User: The target is a DUF6883 domain-containing protein from Cytophagales: MLRIDGKVIIESRKITEYLLIWKAESDKSAFLQRLGYSLDNWQELEADIRYIIAEGSAIYSRPAPFGGDLYQVKGTLRNFGVITVWLYLAEPTSWRFVTLFPQKS

The starting nanobody, numbered sequentially along its chain, is: EVQLLESGGGEVQPGGSLRLSCAASGFTFSSSLMSWYRQAPGKQREWVSVIPSANRTFYAESVKGRFTISRDNAKNTLYLQMSSLRAEDTAVYYCVRLFDDGLLYYHDSFGYWGQGTLVTVKP

Here is the predicted structure of the unmutated complex.
């Protein structure tokens, strides 16, 4: 279990062109829209994701496919439980947002 | 504006070879995670090969030893050399600029996609 140090990277395109854009497979946008997120307030979603990793504990998941390690950080978006996935690189230390999904249970 | 323009697809006999090209513009190509995906009729899109840098290449198990991904950063061009082609390689092949590689584990992708080029391997 790892607390955050180093740089946290959430690319804005990950929010505006992935999370909030409808797609036929693995769509996140319908879920996020029900929580009140849209392209009009996308910065709130970025800030809420950043809060999750700042306040959460990173739990190791597996090696990343092409280098680094994947970690999960549980948290909430607008009181709804989510799991966020982060790519950890050790040198220099950085955490890059990968994806999120609803926490069932 | 990001543009990815694939070419080099066509019809080929089993055991044959093709070289796919992807002309890229609208982003810093040399620092980008580039990849090829394919979609066979009736199947989900699947990754074929990923090239984070000129010296790091990764391949799906089904194409290892037969396909070679490469890039020419001076020409902003991505390549896929395909050899020993089989009927199961028939698909539309897409040039993709991936945002990150972590989504491969979650059967998801984020990136900019080309329109694709059809490769048909005749029986």
């Amino acid at each position: 279990m790892l607390r955050i140090d180093g740089k946290v990277i959430i690319e804005s395109r990950k929010i505006t062109e992935y999370l909030l854009i409808w797609k036929a497979e693995s769509d996140k946008s319908a879920f996020l829209q029900r929580l009140g997120y849209s392209l009009d307030n996308w910065q709130e979603l970025e800030a809420d994701i950043r809060y999750i990793i700042a306040e959460g504990s990173a739990i190791y998941s597996r090696p990343a496919p092409f280098g680094g390690d994947l970690y999960q950080v549980k948290g909430t978006l607008r009181n709804f439980g989510v799991i966020t996935v982060w790519l950890y690189l050790a040198e220099p230390t950085s955490w890059r947002f990968v994806t999120l999904f609803p926490q069932k249970s | 504006e990001v543009q990815l323009l694939e070419s080099g697809g066509g019809e080929v006999q089993p055991g044959g070879s093709l070289r796919l090209s992807c002309a890229a513009s609208g982003f810093t190509f040399s620092s980008s995670l580039m990849s090829w995906y394919r979609q066979a009729p009736g199947k989900q899109r699947e990754w074929v090969s990923v090239i984070p840098s000129a010296n790091r290449t990764f391949y799906a198990e089904s194409v290892k030893g037969r396909f070679t991904i490469s890039r020419d950063n001076a020409k902003n061009t991505l390549y896929l050399q395909m050899s020993s082609l089989r009927a199961e390689d028939t698909a539309v092949y897409y040039c993709v600029r991936l945002f990150d590689d972590g989504l491969l584990y979650y059967h998801d992708s984020f990136g900019y996609w080309g329109q694709g080029t059809l490769v048909t391997v005749k029986p």

All structures and binding changes here are predicted by a computational model, not measured.

Up, down or flat: how does Tyr106→Thr, in the binder's CDR3 loop, affect binding?

Reply: Down, in the prediction. Neither the starting design nor this mutant can be placed reliably on the target, so there are no contacts to explain the drop. The starting design remains the current lead.

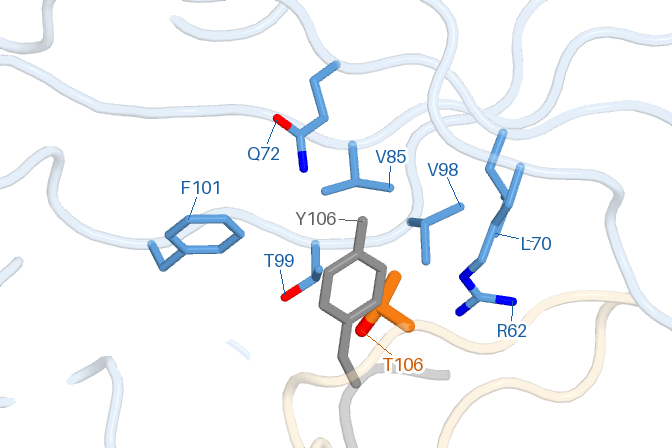
Tyr106→Thr, with the old side chain in gray, the new one in orange, and target residues including Val85, Thr99 and Phe101 in blue. Dashes in these pictures mark polar contacts in a single prediction; a bond that most other predictions lack is treated as absent in the text.

User: Is binding preserved with Gly102→Asn and Tyr105→His together, both in CDR3?

Reply: Preserved and improved, as modelled. The binder now has a well-defined position, with Asn102 against the target's Leu70 and Val98, and His105 touching and hydrogen-bonding to the target's Arg62. Neither swap can be credited alone, and both carry forward in the current lead.

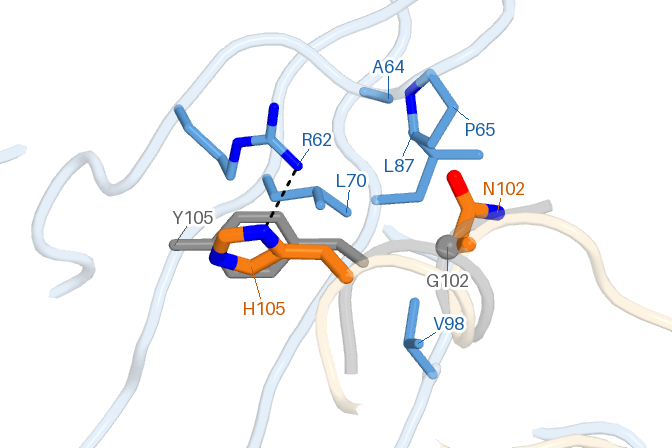
Gly102→Asn and Tyr105→His, with target residues including Arg62, Leu70 and Val98.

User: Is the CDR3 mutant with Asp100→Asn and Phe110→Ile better, worse or the same as the current lead?

Reply: Far worse, with no reliable complex predicted. In the lead, Asp100 forms a salt bridge with the target's Lys14, while Phe110 lies against target Arg13, Lys14, Glu17 and Tyr18. The mutant gives up both a complementary charge and a broad aromatic surface, and either loss could be responsible.

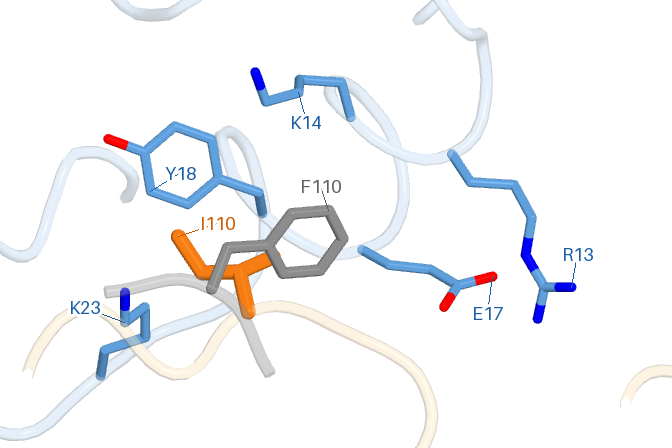
Phe110→Ile, with target Arg13, Lys14, Glu17 and Tyr18.

User: Is Asp101→Pro, also in CDR3, worse at binding than the current lead?

Reply: No, it's predicted to be better. Both side chains rest on the target's Phe66, and binder Leu104 actually loses its contact there, so contacts alone don't explain the gain. Proline may steady the loop while giving the aromatic ring a compact, uncharged neighbor. Pro101 joins the current lead.

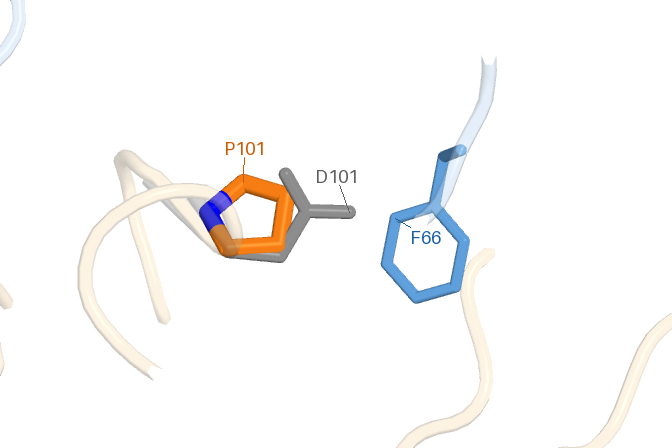
Asp101→Pro beside target Phe66.

User: Does Arg97→Asn, at the base of CDR3, bind more tightly than the current lead?

Reply: No; computed binding is weaker. Arg97 sits near the target's Arg13, a seemingly unfavorable pairing of positive charges, while asparagine makes no lasting contact. Binder Phe99 gains packing on target Lys14 and Tyr18, but binder Asp100 and Phe110 lose packing on target Lys14 and Arg13, respectively. Binder Ser109 also loses its backbone hydrogen bond to target Lys23. Arg97 may help organize the loop, and it stays.

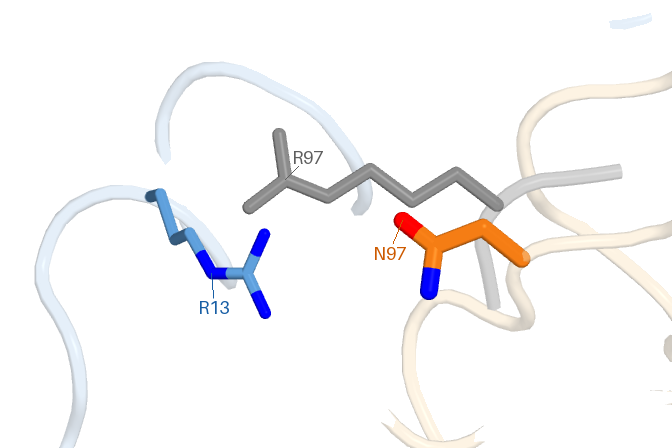
Arg97→Asn beside target Arg13.

User: Up, down or flat for Pro101→Phe with Leu103→Gln in CDR3?

Reply: Sharply down, in the model, which finds no dependable placement. In the lead, Pro101 touches target Phe66, and Leu103 nestles against target Tyr18, Val98 and Thr99. A polar glutamine may suit that largely nonpolar patch poorly, and phenylalanine may disturb the loop, but their effects can't be separated.

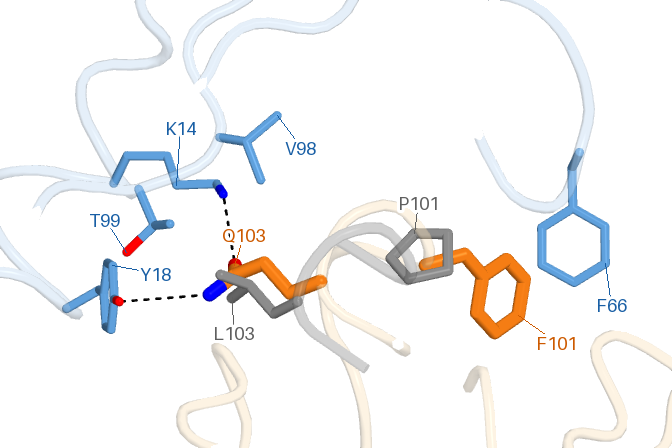
Pro101→Phe and Leu103→Gln, with target Tyr18, Phe66, Val98 and Thr99.

User: Is binding preserved with Pro101→Ile and Asn102→Arg?

Reply: No, it's predicted to be greatly reduced, with no trustworthy arrangement of the complex. The lead's Pro101 meets target Phe66, and its Asn102 meets target Leu70 and Val98. The cause could be losing proline's rigidity, putting a long, charged arginine against nonpolar residues, or both.

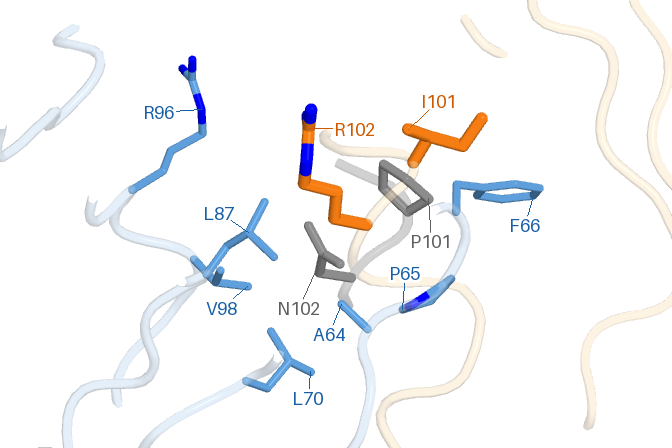
Pro101→Ile and Asn102→Arg, with target residues including Phe66, Leu70, Arg96 and Val98.

User: Is Asn102→Phe alone better, worse or the same?

Reply: Worse than the current lead, by prediction. Phenylalanine keeps the contact with target Val98 but trades target Leu70 for Ala64 and Leu87, while the binder's framework Arg45 gains contact with target Glu25. The patch is hydrophobic, yet a large ring apparently fits less well than the small amide.

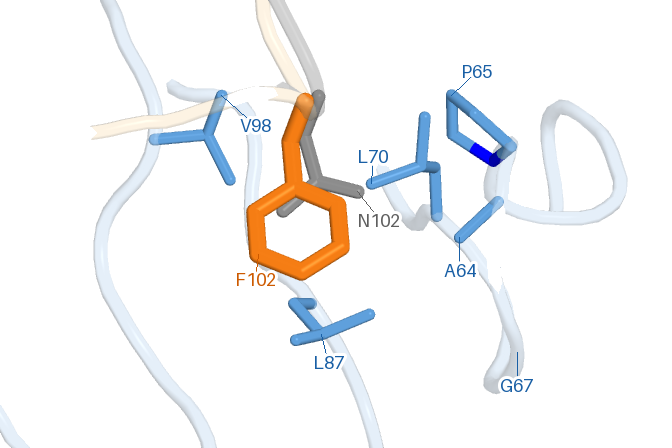
Asn102→Phe, with target Ala64, Leu70, Leu87 and Val98.

User: Is Phe58→Ala in CDR2, combined with Phe110→Arg, worse than the current lead?

Reply: Yes, it's expected to bind worse. Ala58 still touches target Phe66, but Arg110 abandons the ring's packing along the target helix and brings a positive charge near target Arg13. Binder Arg56 and Phe99 gain packing, while binder Asp100 and His105 lose some. The change at 110 looks the likelier culprit, though this mutant doesn't isolate it.

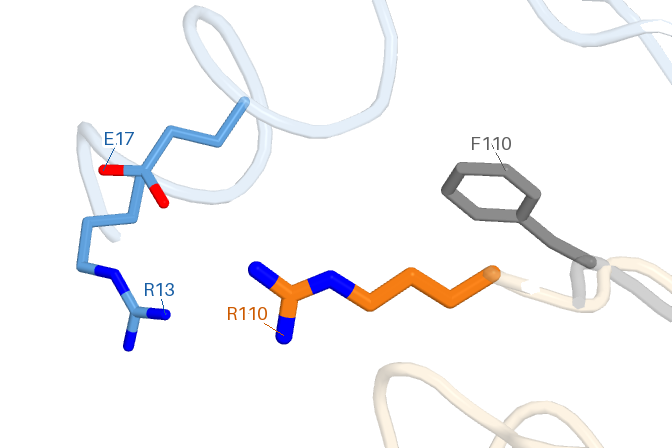
Phe110→Arg near target Arg13 and Glu17, with the old binder overlaid on the new pose.

User: Does Leu103→Tyr bind more tightly than the current lead?

Reply: No; predicted binding is far weaker, and the binder has no clear placement. Leucine's fit against target Tyr18, Val98 and Thr99 may leave no room for a longer, rigid ring bearing a hydroxyl. This single swap shows that position 103 is sensitive on its own.

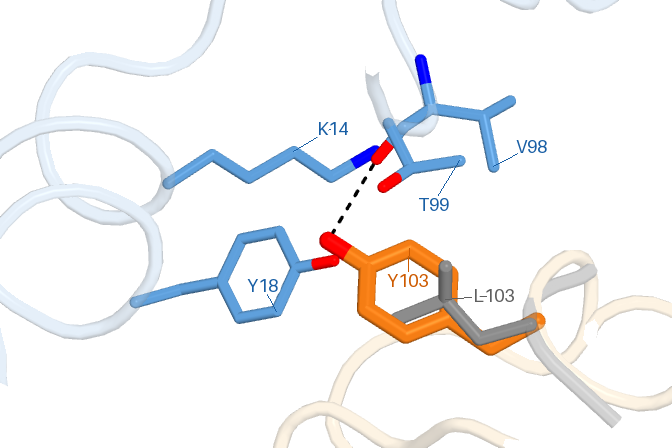
Leu103→Tyr, with target Lys14, Tyr18, Val98 and Thr99.

User: Up, down or flat for Tyr112→Arg, at the end of CDR3?

Reply: Down, as computed. Tyr112 hydrogen-bonds to the target's Glu17, whereas arginine finds no stable partner despite its complementary charge. Binder Phe99 and Leu104 gain packing, but binder His105, Asp108 and Phe110 each lose some. Tyrosine's geometry seems to matter more here than an opposite charge.

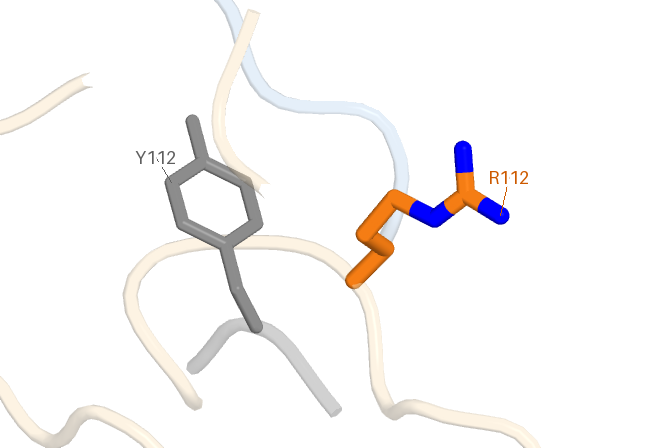
Tyr112→Arg, with the old binder overlaid on the new pose and no target residue near enough to draw.

User: Is binding preserved with Asn102→Leu?

Reply: No, it's reduced in the model. Leucine keeps target Val98 and reaches target Pro65 and Leu87, but loses Leu70. At target Phe66, binder Arg56 gains contact and binder Val50 loses it. As with phenylalanine, a greasier side chain leaves Leu70, suggesting that asparagine's size or backbone preferences suit this loop better.

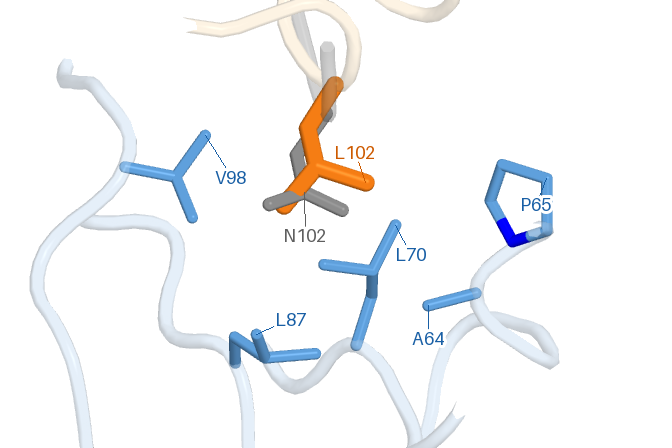
Asn102→Leu, with target Pro65, Leu70, Leu87 and Val98.

User: Is Asp108→Pro in CDR3 better, worse or the same as the current lead?

Reply: Far worse in the prediction, which yields no convincing complex. Asp108 forms a salt bridge with target Lys23, hydrogen-bonds to target Tyr18, and sits against both that tyrosine and target Ser26. Proline can supply neither polar interaction and may also distort the backbone.

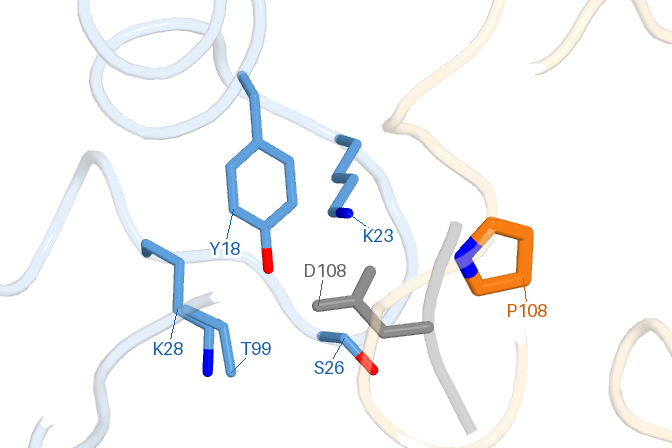
Asp108→Pro overlaid on the earlier design's pose, with target Tyr18, Lys23, Ser26 and Lys28.

User: Is Pro52→Met in CDR2 worse at binding than the current lead?

Reply: No, they're predicted to be comparable. Either side chain leans on the target's Phe66, and binder Leu104 regains contact with that ring in the mutant. The position seems to accept either nonpolar shape, and the lead keeps Pro52.

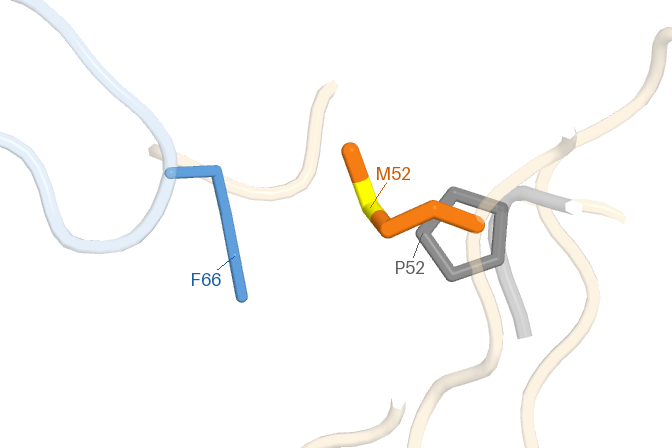
Pro52→Met beside target Phe66.

User: Does Phe58→Ile bind more tightly than the current lead?

Reply: Yes, it's predicted to bind far more tightly. Both residues touch target Phe66, and binder His105 loses contact with target Pro65, so the contacts don't account for so large a gain. A compact, branched side chain may fit against Phe66 better than a second ring does. Ile58 becomes part of the current lead.

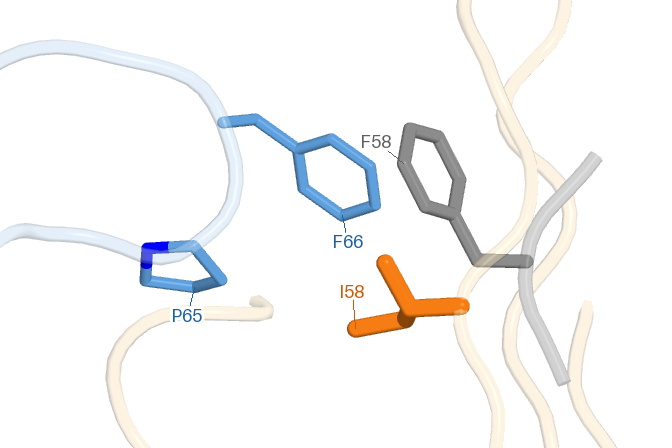
Phe58→Ile, with target Pro65 and Phe66.

User: Up, down or flat for Pro101→Trp?

Reply: Down, as modelled. Tryptophan keeps target Phe66 and adds target Pro65, but binder Val50 comes away from Phe66 and binder Asn102 from target Val98. The bulky ring may displace its neighbors, or the loop may miss proline's constraint. Pro101 stays.

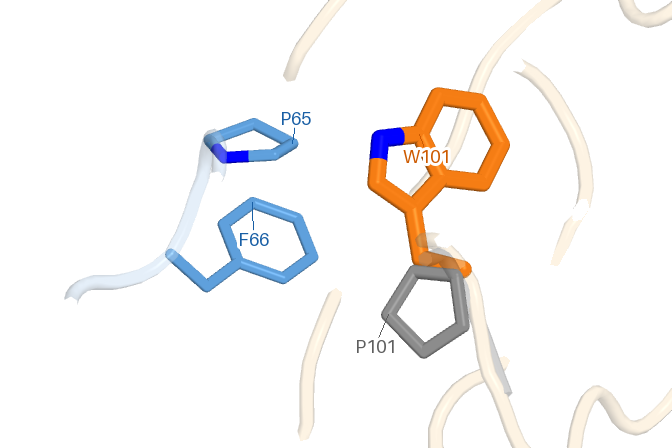
Pro101→Trp, with target Pro65 and Phe66.

User: Is binding preserved with Phe110→Glu?

Reply: No, predicted binding falls steeply, and the binder's position becomes uncertain. Phe110 spreads across target Arg13, Lys14, Glu17 and Tyr18. Although the first two are positive, glutamate lacks the ring's packing surface and could be repelled by Glu17. Along with the mutants containing isoleucine or arginine here, this suggests that the helix favors an aromatic face.

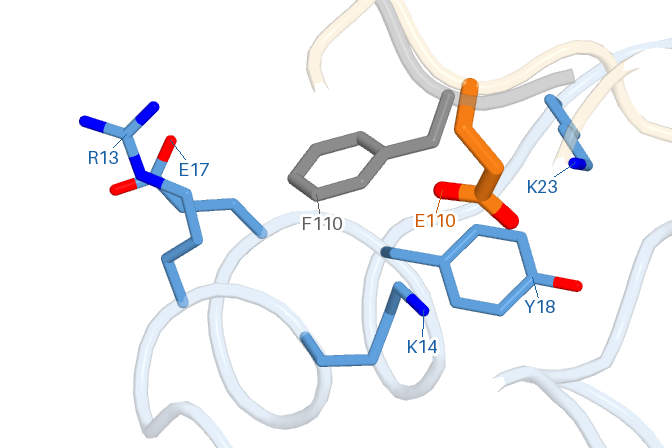
Phe110→Glu overlaid on the earlier design's pose, with target Arg13, Lys14, Glu17 and Tyr18.

User: Which design is best overall?

Reply: The one carrying Phe58→Ile, Asp101→Pro, Gly102→Asn and Tyr105→His. It is predicted to bind far better than the start, with a confidently modelled interface.

Its sequence is: EVQLLESGGGEVQPGGSLRLSCAASGFTFSSSLMSWYRQAPGKQREWVSVIPSANRTIYAESVKGRFTISRDNAKNTLYLQMSSLRAEDTAVYYCVRLFDPNLLHYHDSFGYWGQGTLVTVKP

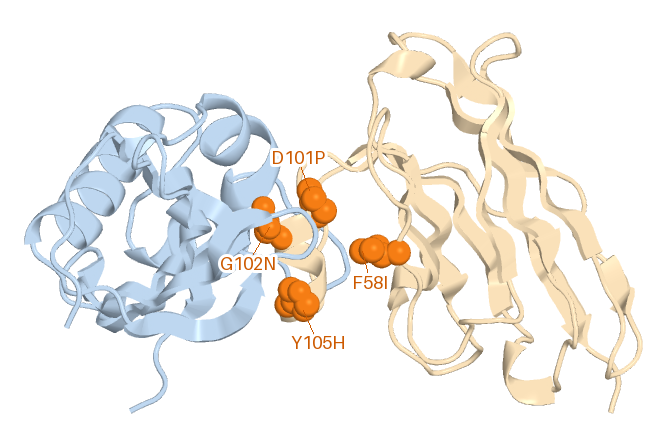
The whole complex, with the target in pale blue, the binder in pale orange, and side chains that differ from the start as orange spheres.

User: What does this target want from a binder?

Reply: The predictions favor nonpolar side chains around the target's Phe66, supplied by binder Val50, Pro52, Ile58 and Pro101. Isoleucine does much better than phenylalanine at 58, proline beats aspartate and tryptophan at 101, and 52 tolerates methionine.

CDR3 carries most of the remaining interface. The predictions favor a modest asparagine at 102 against target Leu70 and Val98, leucine at 103 against target Tyr18, Val98 and Thr99, and phenylalanine at 110 along the helix bearing target Arg13 and Lys14. Binder Tyr106 lies against target Val85 and Phe101, and binder His105 against target Arg62.

Acidic side chains suit the target's lysines: in the final complex, binder Asp100 pairs with Lys14, and binder Asp108 with Lys23 and Lys28. Binder Arg97 and Tyr112 are also worth keeping, although the first sits near a like charge and the second has no steady target contact in that complex.

On the binder, the predictions argue against extra bulk at 101 through 103, a charge at 110, proline at 108 and threonine at 106. They favor side chains that fit the local shape over those that merely add hydrophobic surface or an opposite charge.